Interviewer: Which surface of the target does this antibody cover?

Designer: A patch of helices and their connecting loop on an HTH LuxR-type domain-containing protein from Actinomycetes, where arginines flank exposed leucines. Every structure and effect we discuss comes from a prediction model, so real binding could differ.

Interviewer: The target sequence is: MAAADTPRRDPQVSGLTQRERGVIRLVALGRSNAEIAGELLLGRATVKTHVSRVLTKLKLRDRTQLAAFAHRNGLV

The starting antibody is: VH: QVQLVQSGAEVKKPGASVKVSCKASGYTSTALVIHWVRQAPGQGLEYMGWILLLFGDTNYAQKFQGRVTMTRDTSISTVYMEVRRLRSDDTAVYYCATFAGGRQVWGQGTLVTVSS VL: DIVMTQSPSSLSASVGDRVTITCRASQNVKDNLHWYQHEPGKAPKLLIYATDELNGGVTSRFSGSGSGTDFTLTISTLQPEDFATYYCLQGHSDSFTFGGGTKVDIK

Predicted starting complex, target first:
């Protein structure tokens, strides 16, 4: 328990771009794609593409799994 | 509602560095994305980069990569933008901005003057 | 870097006019295009983000359209407070680039 209280991020996290990491953190905090678009100054379709790409890279099914992944890896 | 307050004007010599602060208040979100933009006298707007206040993640515009560093102190809800190896063409008003509550909010701007 | 070319660089117009400003990107930026208004001595103001999304608190006289490489900002009925410089900003990939600006002056 104590050895994992500040776990290092999953090796898959290190392969994400800075923009992708920003998207993951905002998704994990419950932001919608529209909110992320305004916050990061991206198009809505571009946000959708980033979320989909991140899910594929991390082999996750949906945003709920992504939020759980982010919490497990100390991304939030 | 979110407000951004920046540090005061600065006068620097070429070769020095400057660190501008941007303090966020009135926000209820656990994360803010703070963007930095500048405008030199008589010039257009220039994008510099962004930082996630809560986590410290950054993204720098290519022109500023290697000369600009953005950091934060979550205990006082403040981000910092530092420009190193200043040149006279770094003279500009520097702005921070964030998007919250469905709208973009701006700091008041910080004039940085670089002169010998 | 992606080069953003704004047209025109300046224009003169009267209150009540319909004003159209364009931006052309040197490569496809998809829907990652935003429009700003800037008056000397004030912070810039976001008008439109993500091509056609109206920023909160911005009057519906402003609208955006386009995709890919060609984008348009329209002011349907110019008001006294609209005399300013307008900038497009692209956010495609990992970099952001402003256009050179379009100054709208009183005729």
């Amino acid at each position: 328990m104590a050895a994992a209280d500040t776990p290092r991020r999953d090796p898959q996290v290190s392969g994400l771009t800075q923009r992708e990491r920003g998207v993951i953190r905002l998704v994990a905090l419950g932001r919608s794609n529209a909110e992320i678009a305004g916050e990061l100054l991206l198009g809505r379709a571009t946000v959708k593409t980033h979320v989909s790409r991140v899910l594929t890279k991390l082999k996750l099914r949906d945003r709920t799994q992504l939020a759980a992944f982010a919490h497990r890896n100390g991304l939030v | 509602q979110v407000q951004l307050v920046q540090s005061g004007a600065e006068v620097k010599k070429p070769g020095a560095s400057v660190k501008v602060s941007c303090k966020a208040s009135g926000y209820t979100s656990t994360a803010l994305v703070i963007h930095w933009v500048r405008q030199a006298p008589g010039q257009g707007l220039e994008y510099m980069g962004w930082i996630l206040l809560l986590f410290g993640d950054t993204n720098y515009a290519q022109k500023f990569q290697g000369r600009v560093t953005m950091t934060r102190d979550t205990s006082i809800s403040t981000v910092y933008m530092e420009v190193r190896r200043l040149r006279s063409d770094d003279t500009a008003v520097y702005y921070c901005a964030t998007f919250a509550g469905g709208r973009q909010v701006w700091g008041q701007g910080t004039l940085v003057t670089v002169s010998s | 870097d992606i080069v953003m070319t704004q047209s025109p660089s300046s224009l003169s117009a009267s209150v009540g006019d319909r004003v159209t400003i364009t931006c052309r990107a040197s490569q496809n930026v998809k829907d990652n295009l935003h429009w700003y208004q800037h008056e000397p001595g004030k912070a810039p103001k976001l008008l439109i983000y993500a091509t056609d999304e109206l920023n909160g608190g911005v009057t519906s006289r402003f609208s955006g359209s386009g995709s890919g490489t060609d984008f348009t900002l329209t002011i349907s009925t110019l008001q006294p407070e609209d005399f300013a410089t307008y900038y497009c900003l692209q956010g495609h990939s990992d970099s952001f680039t402003f256009g050179g600006g379009t100054k709208v002056d009183i005729k």

Binder positions carry H: for heavy or L: for light, numbered sequentially along each chain; target residues have no prefix. Each variant is built on, and compared with, the best design so far. What about D to L at position L:31 with H to A at L:34?

Designer: The aspartate hydrogen-bonds to T46 and the R44 and A45 backbone; the histidine bonds to the L41 backbone and rests on L41 and L42. The predicted effect is negative. Neither replacement keeps a steady contact, probably because neither side chain can hydrogen-bond.

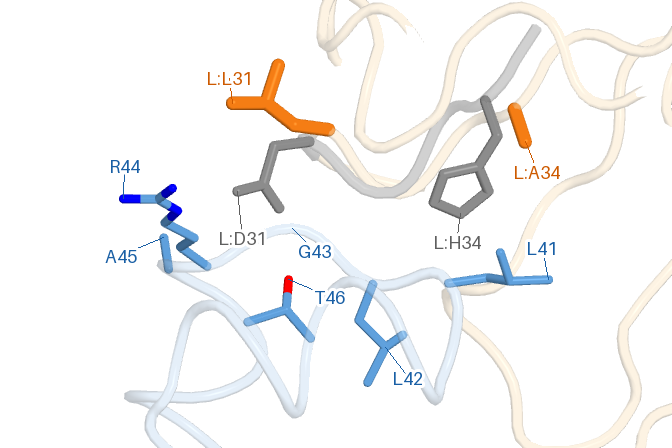
The swaps at L:31 and L:34 beside target L41 through T46, with old side chains gray, new ones orange and the target blue. Dashes in these pictures mark polar contacts in a single prediction; the discussion ignores those that don't recur across predictions.

Interviewer: And N to D at H:59, F to W at H:99, G to N at L:91 and S to T at L:93?

Designer: H:N59 has no steady contact, H:F99 lies on G38 and E39, L:G91 bonds to R19 through its backbone, and L:S93 grazes R19. The prediction is essentially unchanged, so none is kept. H:D59 gains a salt bridge to R19 and L:N91 bonds to the L40 and L41 backbone, but L:F96 leaves L41, perhaps offsetting them.

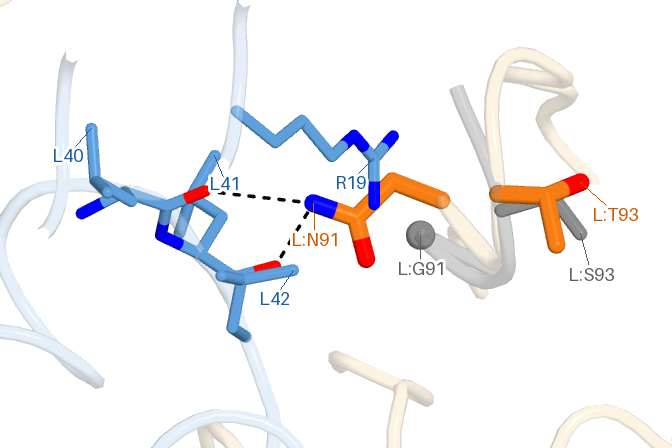
G to N at L:91 and S to T at L:93, with R19 and L40 through L42.

Interviewer: What about L to G at H:52, A to L at L:50, G to R at L:91 and D to E at L:94?

Designer: H:L52 brushes G22 and R25, L:A50 sits against G43, L:G91 bonds to R19, and L:D94 grazes it. This brings a large predicted loss, with no reliable placement of the antibody. Crowding at L:50 or L:91 is plausible, but I cannot single out a swap.

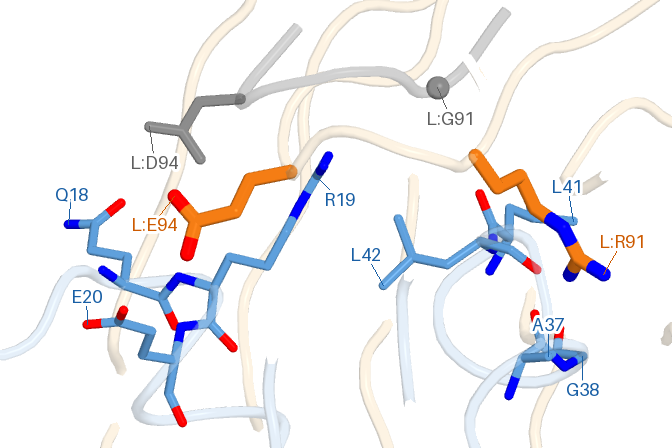
G to R at L:91 and D to E at L:94, laid onto the earlier pose near R19, L41 and L42.

Interviewer: Take F to Y at H:55 with G to L at L:91.

Designer: The phenylalanine contacts R25, L29, L75 and V76; the glycine has its R19 bond. The result is a predicted loss. The tyrosine misses L29, and L:L91 reaches L41 while three other light-chain contacts vanish, suggesting the leucine displaces its neighbors.

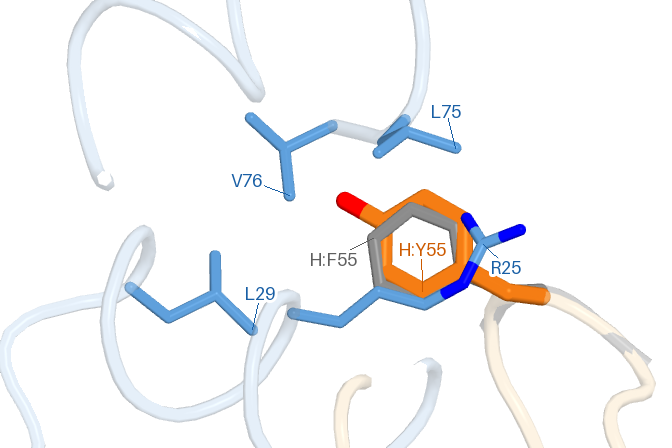
F to Y at H:55, with R25, L29, L75 and V76.

Interviewer: How do D to E at H:57 and D to R at L:31 fare?

Designer: H:D57 pairs with R25, while L:D31 holds the stretch from G43 to T46. Here the predicted effect is negative. The glutamate bridges both R21 and R25, but the arginine finds no steady partner. The backbone NH groups opening that helix probably suit a short, negative side chain.

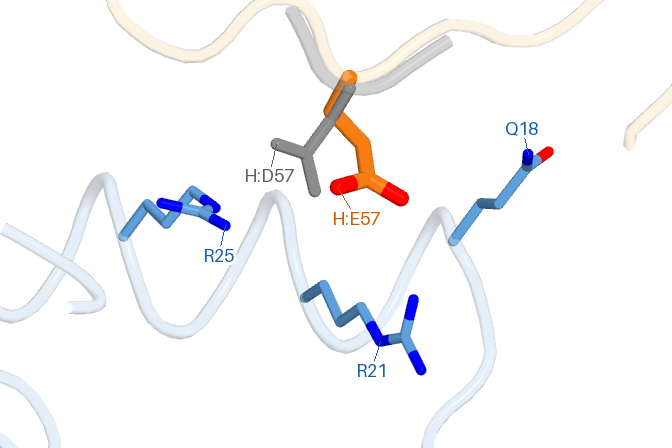
D to E at H:57, with Q18, R21 and R25.

Interviewer: And F to D at H:55, F to I at H:99 and S to I at L:93?

Designer: The phenylalanines cover the patch around V76 and the G38–E39 pair, respectively; the serine skims R19. The predicted loss is large. H:D55 and L:I93 lack steady contacts, H:I99 keeps only G38, and L:G91 loses R19. Replacing a ring with a charge on a greasy patch is a likely contributor.

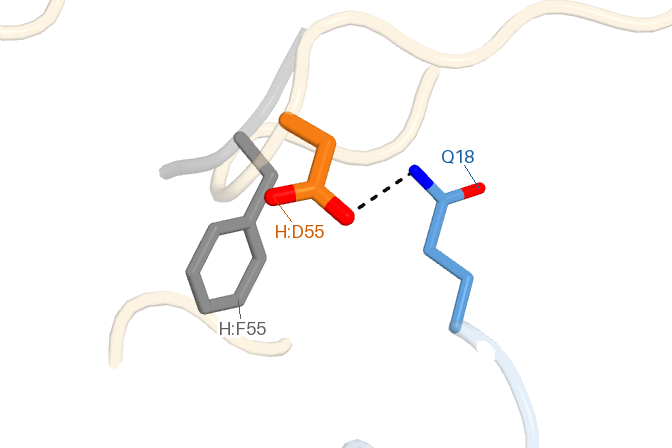
F to D at H:55, with the old binder laid onto the new pose and Q18 shown.

Interviewer: What about E to L at L:53 with S to T at L:93?

Designer: The glutamate forms a salt bridge with R44, and the serine only grazes R19. This gives a predicted gain and becomes the best design so far. The leucine lies against R44, whose long stem offers nonpolar surface. The L:T93 and L:H92 backbones now bond to R19, and L:F96 leans on it. Either swap could be responsible.

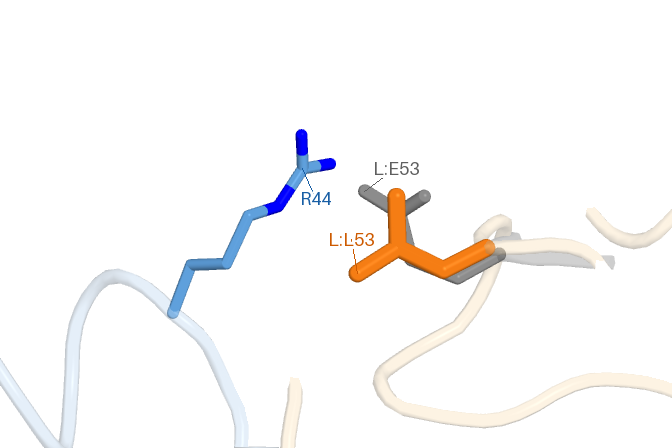
E to L at L:53, beside R44.

Interviewer: Now L to M at H:52, F to Y at H:55, N to S at L:32 and F to Y at L:96?

Designer: H:L52 brushes G22 and R25, and H:F55 covers R25, L75 and V76. L:N32 bonds to G43 and T46, while L:F96 touches R19 and L41. The predicted effect is positive, and all four carry forward. Methionine settles on R25 and L26, serine keeps both bonds and adds L42, and L:Y96 bonds to R19 and the L40 backbone. These additions may outweigh losses such as L:D31's bond to T46. H:Y55 retains R25 and V76.

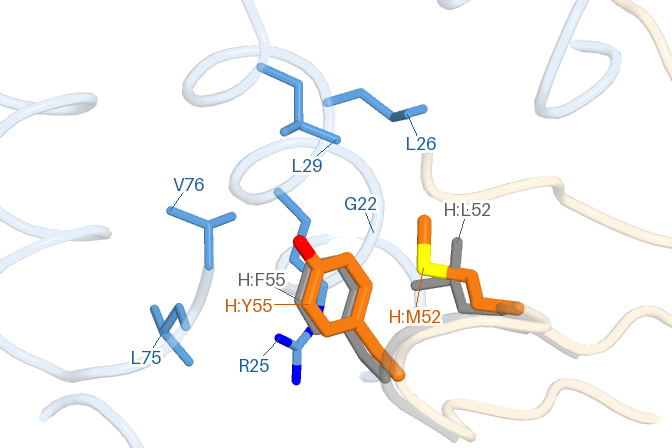
F to Y at H:55 and L to M at H:52, with R25, L26, L75 and V76.

Interviewer: Consider T to I at H:28, T to P at H:30, Y to F at H:55 and H to Y at L:92.

Designer: H:T28 has no steady partner, H:T30 skims R31, H:Y55 covers R25 and V76, and L:H92 bonds to R19 through its backbone. The predicted effect is neutral, so nothing is kept. H:F55 adds L29 and L:Y92 adds T46, while H:V33 loses E39. The hydroxyl at H:55 seems dispensable.

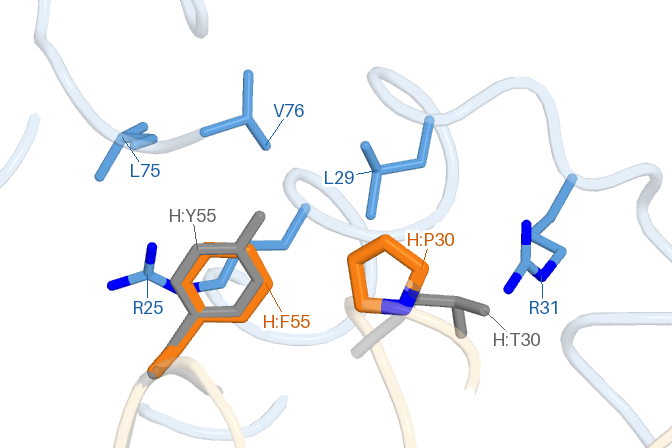
Y to F at H:55 and T to P at H:30, with R25, L29, R31 and V76.

Interviewer: And D to Y at L:31, A to L at L:50 and G to F at L:91?

Designer: They start out bonding to the R44 and A45 backbone, touching G43, and bonding to R19, respectively. A large predicted loss follows, and the model finds no dependable pose. Three bulkier residues may not fit so close to the target.

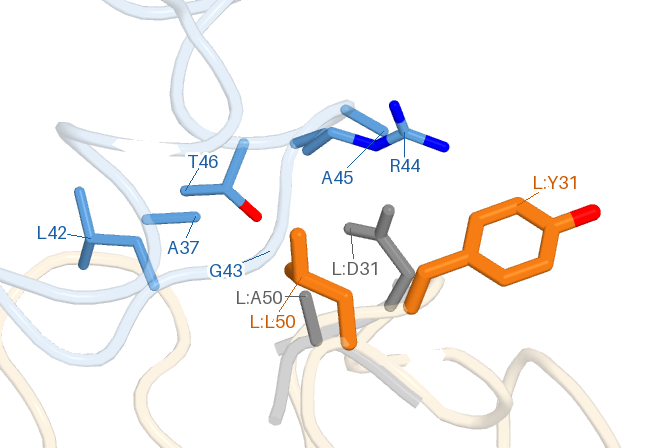
D to Y at L:31 and A to L at L:50, laid onto the earlier pose near L42 through T46.

Interviewer: What about A to G at H:31, D to P at H:57 and H to F at L:92?

Designer: The alanine lightly touches L26, L29 and E39, the aspartate pairs with R25, and the histidine's backbone bonds to R19. Together they yield a predicted gain, making this the best design so far. Proline rests on R21 and R25, H:W50 picks up Q18, L:F92 keeps the bond, and glycine's contacts stay faint. A closer heavy-chain fit may explain it.

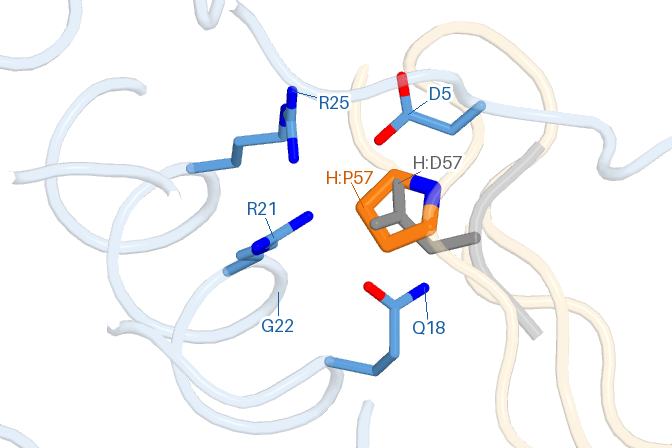
D to P at H:57, with Q18, R21, G22 and R25.

Interviewer: Take G to V at H:56, G to I at L:91 and F to I at L:92.

Designer: H:G56 has no steady contact; the other two bond to R19 through their backbones. The predicted effect is negative. Valine reaches P7 and L:I91 reaches L41, but both R19 bonds disappear and L:Y96 loses L40 and L41. The branched isoleucines may distort this loop.

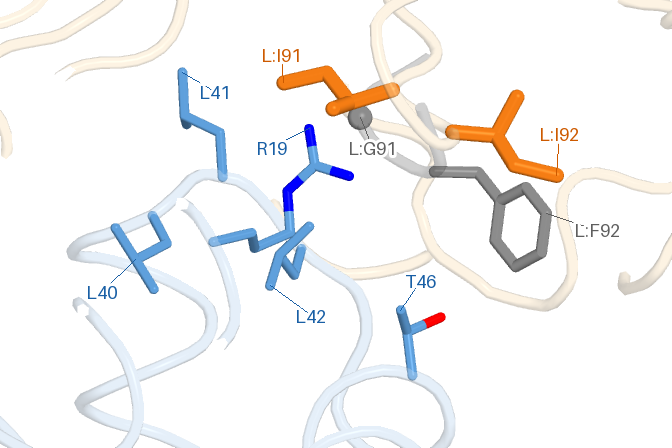
G to I at L:91 and F to I at L:92, with R19, L40 and L41.

Interviewer: And S to V at L:32 with G to W at L:91?

Designer: The serine touches L42 and bonds to G43 and T46; the glycine bonds to R19. They produce a large predicted loss. Valine forfeits both bonds. Tryptophan contacts R19, L40 and L41, but L:Y96 loses its L40 bond and heavy-chain contacts with R19 and R21 go, as though the ring wedges the partners apart.

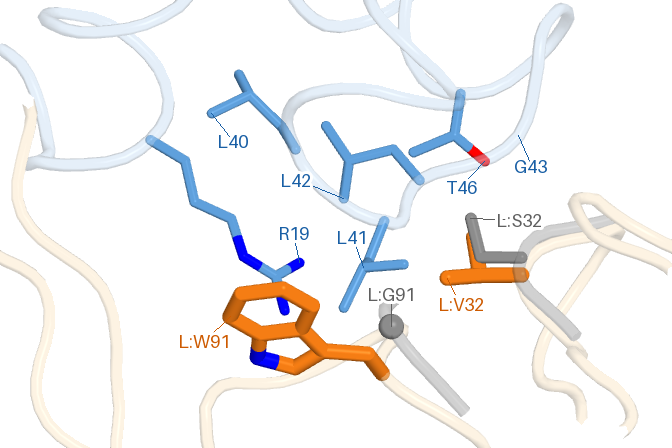
S to V at L:32 and G to W at L:91, with R19, L40 through G43, and T46.

Interviewer: How about G to R at H:56 with S to Q at L:32?

Designer: That glycine has no steady partner, and the serine has its G43 and T46 bonds. It comes out as a predicted loss. Arginine gains a salt bridge to D10, but glutamine drops the T46 bond. Glutamine may be too long, or the heavy-chain loop may need glycine's flexibility.

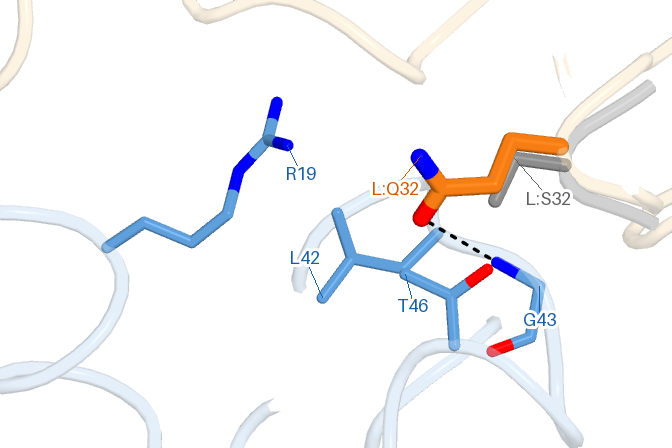
S to Q at L:32, with R19, L42, G43 and T46.

Interviewer: And T to I at H:30, G to Y at H:31 and V to F at H:33?

Designer: The first two skim L29, and the valine sits on L40. The predicted effect is negative. Isoleucine has no steady contact, tyrosine meets L29, and phenylalanine adds G22 and L26. However, H:M52 loses L26 and H:P57 loses both arginines, so the rings probably push them away.

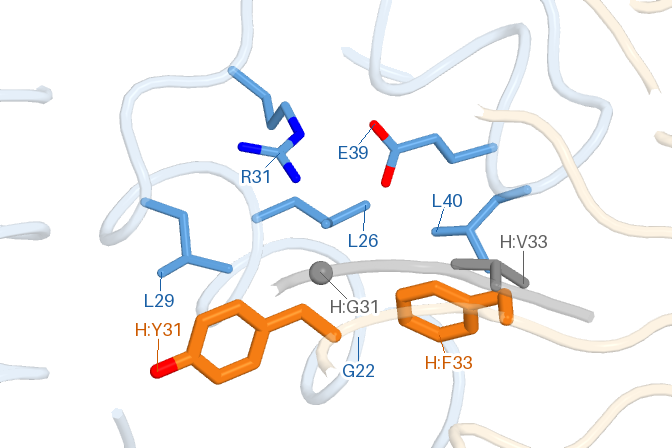
V to F at H:33 and G to Y at H:31, with G22, L26, L29 and L40.

Interviewer: What about Y to W at H:55 with V to Q at L:29?

Designer: The tyrosine covers R25, L75 and V76, while the valine grazes T46. The prediction hardly moves, and neither is kept. Tryptophan trades L75 for L29, glutamine still grazes T46, and H:S29 loses its R31 bond. This patch appears to accept different aromatic rings.

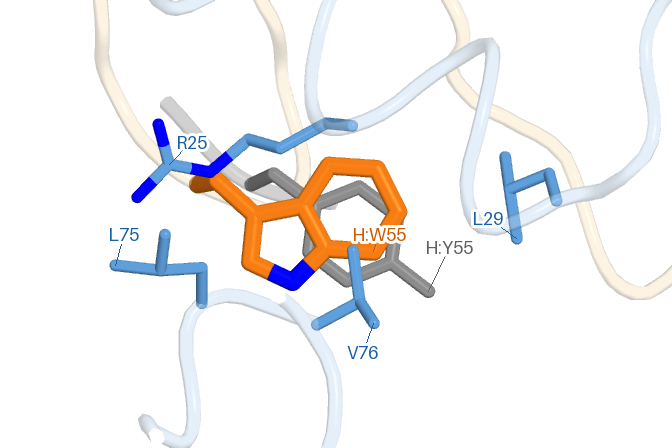
Y to W at H:55, with R25, L29, L75 and V76.

Interviewer: And T to I at H:28, L to H at H:54, P to D at H:57 and K to S at L:30?

Designer: The first two lack steady contacts, the proline lies on R21 and R25, and the lysine bonds to T49. The predicted effect is neutral, so none carries forward. The T49 bond goes and aspartate restores the R25 salt bridge, suggesting that charge pairing and packing both serve there.

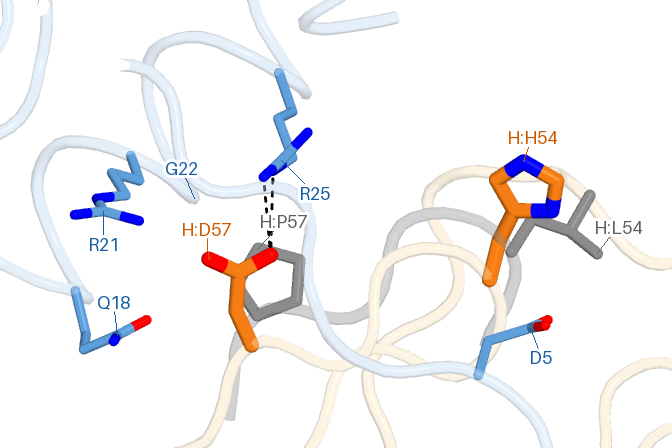
P to D at H:57 and L to H at H:54, with Q18, R21 and R25.

Interviewer: Which design is best overall?

Designer: The one combining H:G31, H:M52, H:Y55, H:P57, L:S32, L:L53, L:F92, L:T93 and L:Y96. It shows a large predicted gain over the start, with a confidently modelled interface.

Its sequence is: VH: QVQLVQSGAEVKKPGASVKVSCKASGYTSTGLVIHWVRQAPGQGLEYMGWIMLLYGPTNYAQKFQGRVTMTRDTSISTVYMEVRRLRSDDTAVYYCATFAGGRQVWGQGTLVTVSS VL: DIVMTQSPSSLSASVGDRVTITCRASQNVKDSLHWYQHEPGKAPKLLIYATDLLNGGVTSRFSGSGSGTDFTLTISTLQPEDFATYYCLQGFTDSYTFGGGTKVDIK

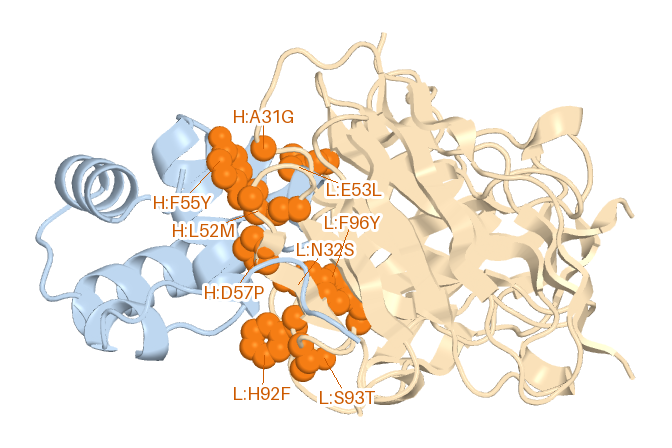
The final complex, with the target pale blue, the binder pale orange and changed side chains as orange spheres.

Interviewer: So what does this target want from a binder?

Designer: The predictions favor short polar side chains along L41 through T46: aspartate at L:31, serine at L:32 and histidine at L:34, each bonding to target backbone. They favor surrounding R19 with backbone bonds from L:91 through L:93, an aspartate at L:94 and a tyrosine at L:96.

On the heavy chain, they favor an aromatic at H:55 over R25 and V76, methionine at H:52 against L26, histidine at H:35 bonding to the E39 backbone, and a ring at H:99 over G38 and E39. Nonpolar contact with the arginines, from H:P57 and L:L53, can stand in for salt bridges.

Since swaps always come in groups, individual credit is uncertain. Still, the predictions argue against losing the L:31 aspartate, putting aspartate at H:55, or adding bulk at L:50, L:91, H:31 and H:33, where small residues seem to let their neighbors reach the target.